Substitutions in a minibinder against a DUF371 domain-containing protein

The target is a DUF371 domain-containing protein from the TACK group.

Target sequence: MERILAYGHPNIRARHRTTMQLTKDEEISIRADCIIGVRADKSVCDLSEALKRHLLEGGGIEIEVIVGELSFAFRAEGHPELKLTNPKDLVIRKSSYIDDRTLAIRATASSAELPREMVRALRNPETELSLLISF

Starting binder sequence: GKKLAKLYRLARELAEVVGDPREYYAAIRQYNNNKEYLPIDESIDDLEVLVREARKKKAAANQ

Folding the sequences together gives this model.
């Protein structure tokens, strides 16, 4: 199991219909519809070797987003073409699009599907978000 | 270009499948708002997913 810690931000909207993203950046624009957490402690390049190996074999993963007592779970897949090299970002996509930020593809949910109560909590910069990846 | 034309065609297809012309404008607005973060190839792939999901939903509702 991998855990990534991130935080809320006033500009988090979580309205992108196919994408979910964490970033190490501290500032984001209101236009960043897919970002659900900032000041992340890991990007895709920081994932464990065991998880990276599993993803590069095309393995399935379960993802859980946890904010306080709220949680939301969904699934996604790795792919042999994943790069896992971006030092700043981590992106999960419903599509099969791959770039150097992509953690997983063919996800069963996007940022727009997070409970709105969770998204409202994430507008507070002190709110913690945990992303748990089981494989 | 060819990619932008494809994006508009997919946005129109999405609106037709959903049966709501507001979907066309919502799709175009999402692309324009996010194009500094998301390249056009990703946005095309995103729209293909949305069209596919909308077609599956409509097919299930017709059973």
């Amino acid at each position: 199991m991998e855990r990534i810690l991130a935080y809320g931000h006033p500009n988090i909207r979580a309205r992108h219909r196919t994408t979910m993203q964490l970033t190490k950046d501290e500032e984001i624009s209101i236009r960043a519809d897919c970002i659900i957490g900032v000041r992340a402690d890991k990007s895709v390049c920081d994932l464990s070797e065991a998880l990276k190996r599993h993803l590069l074999e095309g393995g399935g993963i379960e993802i859980e987003v946890i904010v306080g007592e709220l949680s939301f779970a969904f699934r996604a897949e790795g792919h042999p073409e994943l790069k896992l090299t971006n030092p700043k970002d981590l992106v999960i996509r419903k599509s099969s699009y791959i770039d150097d930020r992509t953690l997983a593809i063919r996800a069963t949910a996007s940022s727009a599907e997070l409970p709105r109560e969770m998204v409202r909590a994430l507008r507070n910069p002190e709110t913690e978000l945990s992303l748990l990846i089981s494989f | 270009g060819k990619k932008l034309a494809k994006l508009y065609r997919l946005a129109r297809e999405l609106a037709e499948v959903v049966g709501d012309p507001r979907e066309y404008y919502a799709a175009i607005r999402q692309y324009n708002n996010n194009k500094e973060y998301l390249p056009i190839d990703e946005s095309i792939d995103d729209l293909e997913v949305l069209v596919r999901e909308a077609r599956k939903k409509k097919a299930a509702a017709n059973q």

All structures and effects on binding described here are computed, not measured.

Step 1 applies N33Q/E42W to the starting design, the initial template, and gives a much poorer predicted binder. In the template, binder E42 forms a salt bridge with target R93 and lies against Y97, while binder N33 only grazes the target. The variant cannot be placed reliably. Replacing a charged partner with a bulky ring is a plausible cause, although neither substitution is isolated.

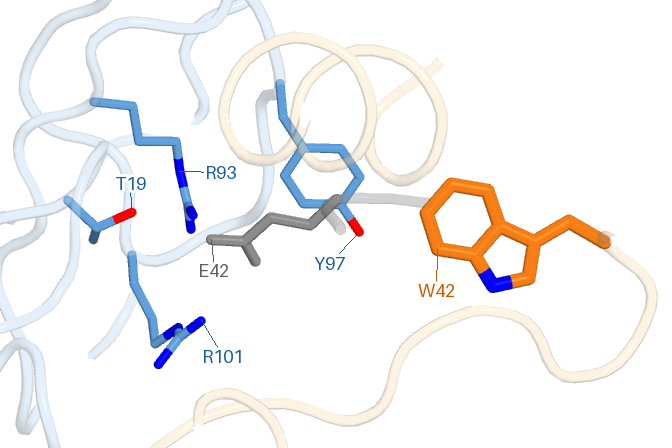
E42W overlaid on the template pose near target T19, R93, Y97 and R101, with the old side chain gray, the new one orange and target residues blue. The close-ups each come from a single predicted structure, whose polar contacts are dashed; the text follows the consensus of the predictions, so the two can differ.

Step 2, Q30Y/V49E, yields a poorer predicted binder. Binder Q30 in helix 2 originally rests against target H16, and binder V49 in helix 3 against target K94 and S95. No dependable binding mode emerges, so it is unclear whether the larger ring or the added charge is responsible.

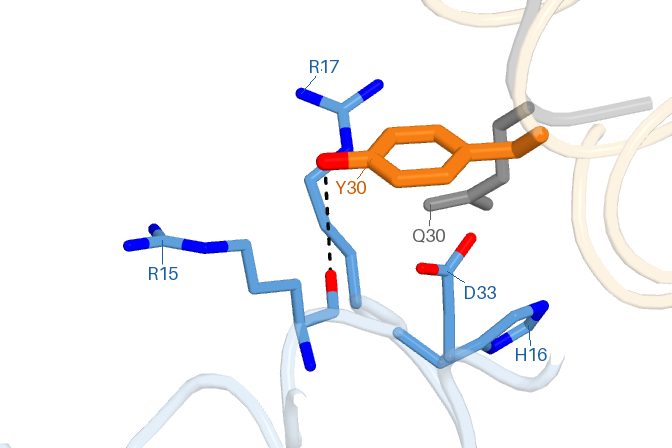
Q30Y with target R15, H16, R17 and D33.

Step 3, L38Q/P39S, produces a better predicted binder, which becomes the template. In the binder's loop, Q38 keeps the leucine's contact with target H16 and adds a hydrogen bond to it. S39 trades the proline's packing against target Y97 for a hydrogen bond, and binder V49 now reaches target T18. Either new polar contact could contribute.

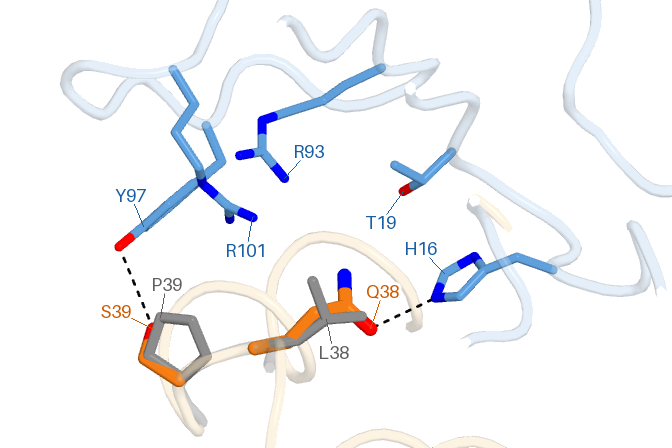
L38Q/P39S with target H16, T19, R93, Y97 and R101.

In step 4, E36Q/Q38T is a poorer predicted binder. Loop position 36 stays peripheral, but the shorter T38 loses the hydrogen bond to target H16 and scarcely reaches its ring. Binder V49 also leaves target T18, although binder Y37 gains target I35. This suggests that position 38 needs enough length to meet the histidine.

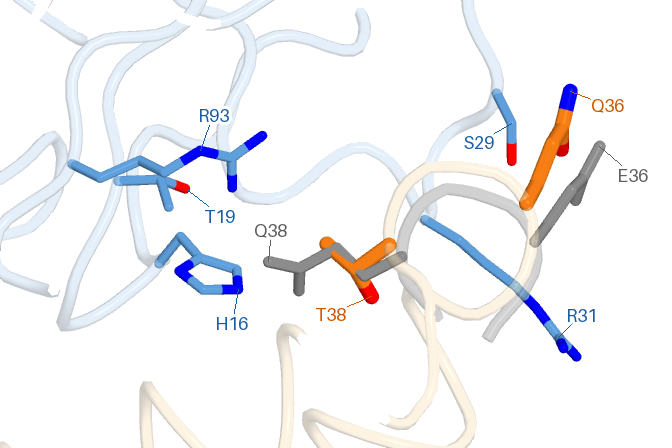
E36Q/Q38T with target H16, T19, S29, R31 and R93.

Step 5 introduces E42P/L50K, and the result is a far poorer predicted binder with no reliable placement. The template's E42 pairs with target R93 and R101, and its L50 sits against target R17 and T18. Proline removes the charge and may distort helix 3, while lysine could repel the target's R17.

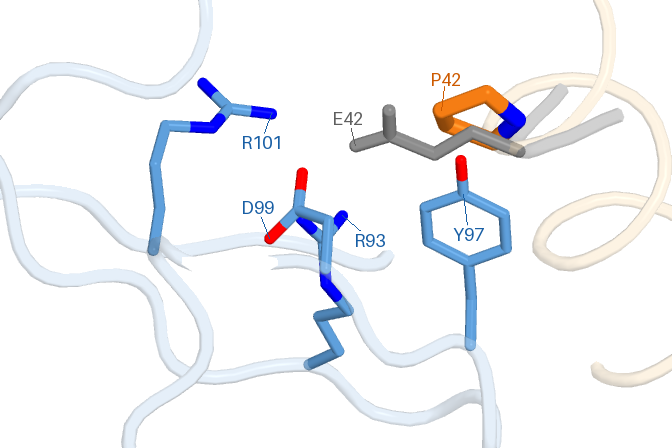
E42P overlaid on the template pose, with target R93, Y97, D99 and R101.

Step 6, Q38L/D45A, gives a better predicted binder and is carried forward. The restored leucine gives up the hydrogen bond but contacts both target H16 and C34. A45 lies against target Y97 as the aspartate did, perhaps more favorably without the charge. Binder Y37 now hydrogen-bonds to target S29 and meets I35, while target Y97 gains binder D41 and loses its bond to binder S39. The benefit cannot be assigned to either substitution, but glutamine at position 38 is evidently dispensable.

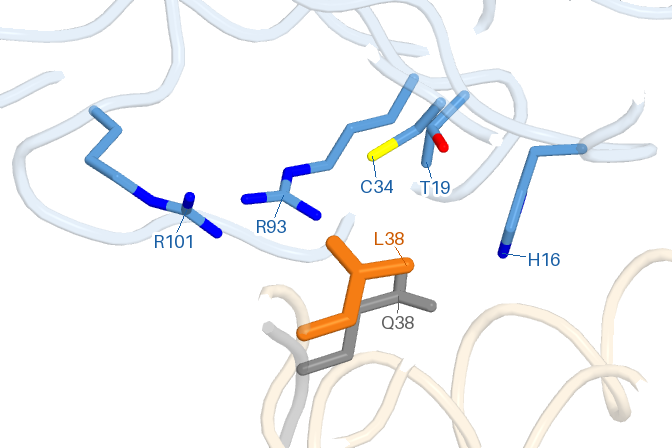
Q38L with target H16, T19, C34, R93 and R101.

With N33L/D41T, step 7 yields a poorer predicted binder. L33 replaces the asparagine's hydrogen bond to target R31 with simple packing, while T41 stays against target Y97. Binder Y37 also loses a hydrogen bond to target S29. These polar losses may outweigh a new contact between binder N34 and target H16.

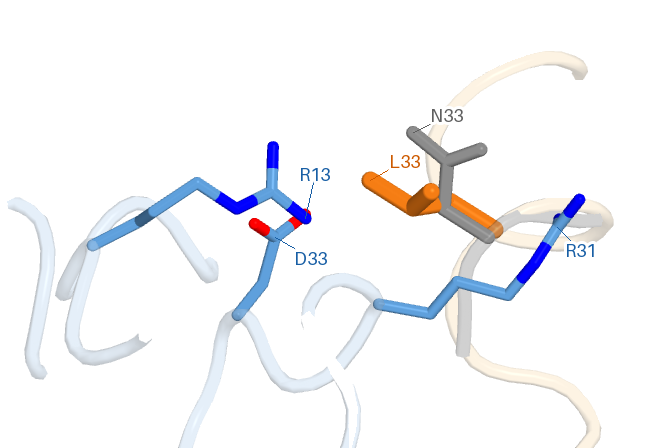
N33L with target R13, R31 and D33.

Step 8, Y37M/D41L, makes a much poorer predicted binder. The template's Y37 hydrogen-bonds to the side chain and backbone of target S29 and nestles against R31, A32 and I35, while its own backbone bonds to target R101. Methionine retains only the A32 contact, and L41 hardly reaches target Y97. Losing the tyrosine's combination of ring and hydroxyl probably accounts for part of the decline.

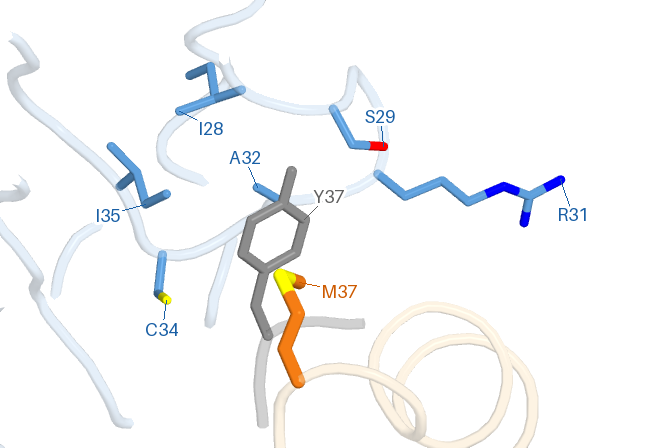
Y37M with target I28, S29, R31, A32, C34 and I35.

In step 9, Y37L/L50W is a poorer predicted binder. L37 preserves the contact with target A32 and the backbone bond to R101, but loses S29, R31 and I35. W50 touches target R17 and no longer T18. The larger side chain therefore appears no better suited to this site than leucine.

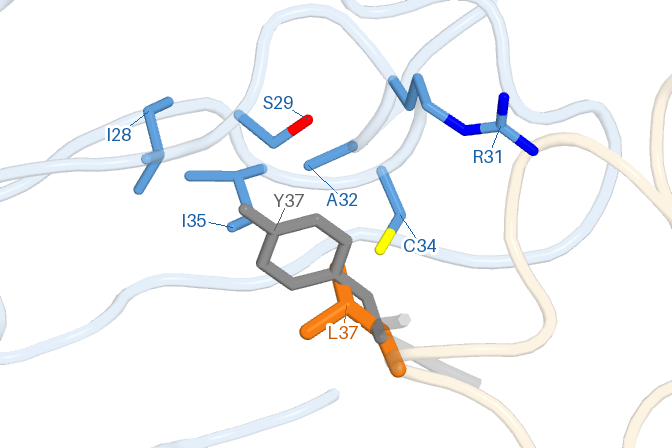
Y37L with target I28, S29, R31, A32, C34 and I35.

Step 10, E42D/L50F, results in a poorer predicted binder. The shorter D42 keeps the salt bridge to target R93 but loses the one to R101. F50 has the same partners as the leucine, although neighboring binder V49 loses target K94. Reach, as well as charge, seems to matter at position 42.

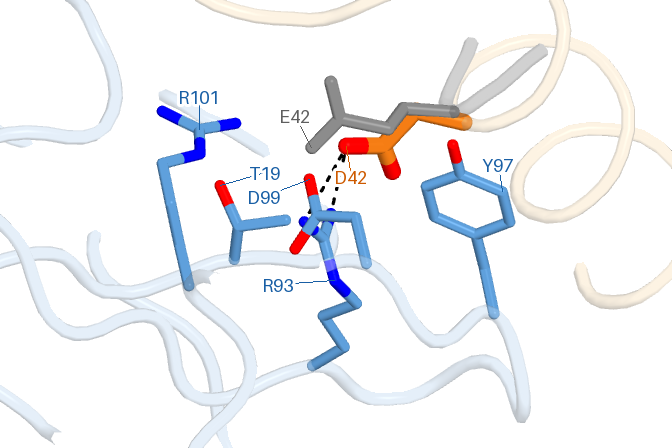
E42D with target T19, R93, Y97, D99 and R101.

Step 11 tests N33W/Y37I and finds a poorer predicted binder. W33 spreads across target R13, I30 and R31 and hydrogen-bonds to target D33. However, I37 cannot reproduce the tyrosine's bonds to target S29, binder N34 loses its bond to the backbone of target D33, and binder Q30 leaves target H16. The added surface apparently does not compensate.

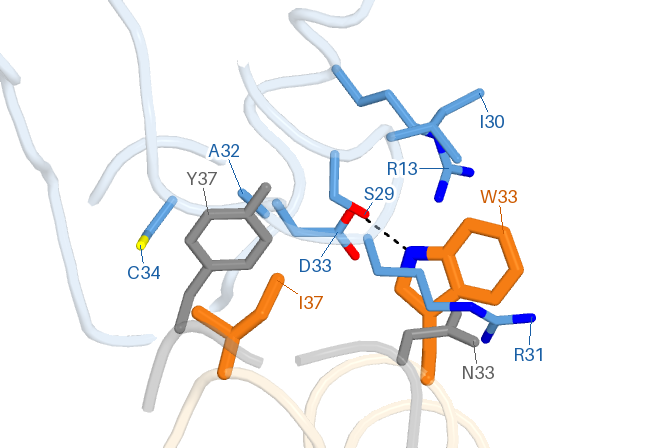
N33W/Y37I with target R13, S29, I30, R31, A32, D33 and C34.

In step 12, E23D/S39F is a far poorer predicted binder. Shortening E23 in helix 2 removes its salt bridge to target R17. F39 finds no stable partner where serine brushed target Y97, and binder Y37 and L38 lose target R31 and C34, respectively. Both the missing charge pair and a disturbed loop are plausible causes.

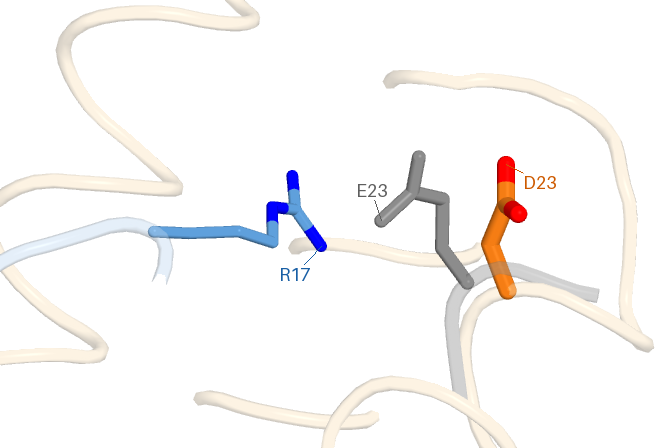
E23D with target R17.

Step 13, D41L/A45L, gives a much poorer predicted binder whose position on the target is uncertain. Both original residues lie against target Y97, about one helical turn apart. Two leucines may crowd that ring, but there are no reliable contacts to confirm this.

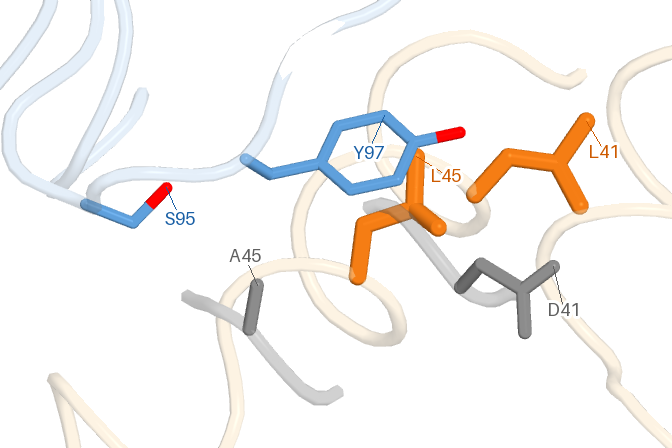
D41L/A45L with target S95 and Y97.

With Q30Y/N32G, step 14 produces a poorer predicted binder. The template's Q30 contacts target H16 and hydrogen-bonds to the backbone of R17. Y30 instead bonds to target H16, the binder shifts, and its N34 loses hold of target D33. G32 gives up only a marginal contact with target R31, though glycine may loosen helix 2. Together with step 2, this suggests that tyrosine fits position 30 badly.

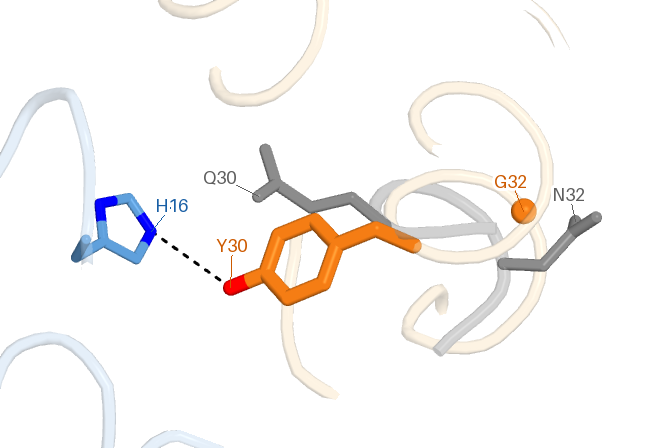
Q30Y/N32G with target H16, the old binder overlaid on the new pose.

Step 15, Y37F/L38V, yields a poorer predicted binder. Neither new loop residue holds a lasting contact, so the tyrosine's network around target S29 and the leucine's packing against target H16 and C34 both disappear. Binder N34 also loses its hydrogen bonds to target D33. The missing hydroxyl, the shorter valine or both may release this region.

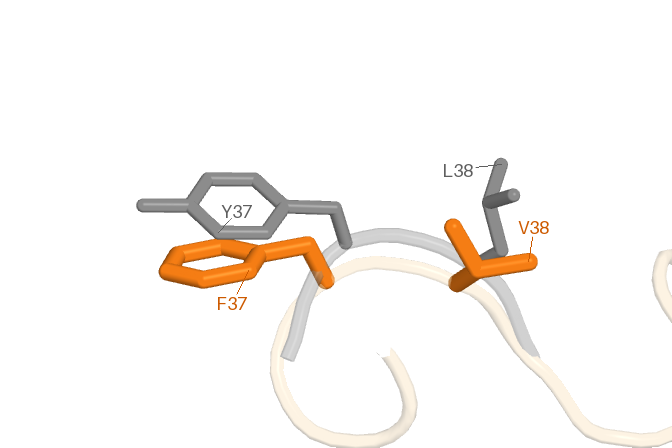
Y37F/L38V, with the old binder overlaid on the new pose.

In step 16, N33D/V49Y is a better predicted binder and is retained. Y49 keeps the valine's contacts with target K94 and S95 and extends to T18. Binder D33 rests against target R31 without the former hydrogen bond, close to the like charge of target D33. Binder Q30 gains hydrogen bonds to target D33 and the R15 backbone, while binder Y37 leaves target R31 and trades its bond to the S29 side chain for packing. The gains at positions 30 and 49 may outweigh these costs, though neither substitution is tested alone.

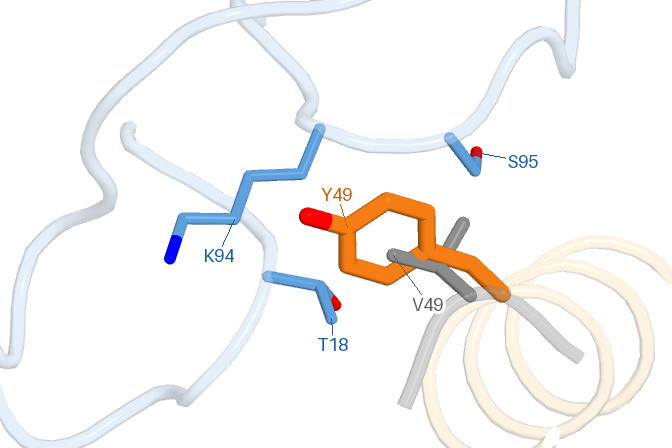
V49Y with target T18, K94 and S95.

The best design overall carries N33D/P39S/D45A/V49Y relative to the start. It is a far better predicted binder than the starting design, and its interface is modelled with confidence.

Final binder sequence: GKKLAKLYRLARELAEVVGDPREYYAAIRQYNDNKEYLSIDESIADLEYLVREARKKKAAANQ

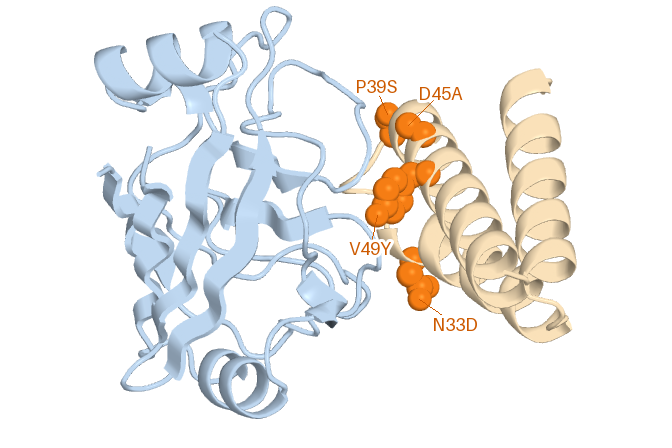
The final complex, with the target pale blue, the binder pale orange and side chains that differ from the start as orange spheres.

The predictions favor long acidic side chains facing the target's arginines: binder E23 for R17, and binder E42 for R93 and R101. In helix 2, they favor the amides Q30 and N34, which hydrogen-bond to the target loops around H16 and D33. In the binder loop, they favor tyrosine at 37, against target S29, A32 and I35, and a residue at 38 long enough to reach target H16, such as leucine. Along helix 3, the preferred combination places D41 and a small A45 against target Y97, D46 in a hydrogen bond with target T18, an aromatic Y49 across target T18, K94 and S95, and L50 beside target R17.

The predictions disfavor designs that shorten or remove the glutamates at 23 and 42, replace Y37, shorten residue 38, put tyrosine at 30 or leucine at 41, or exchange L50 for an aromatic or basic residue. Because every step pairs two substitutions, these preferences for single positions remain inferences.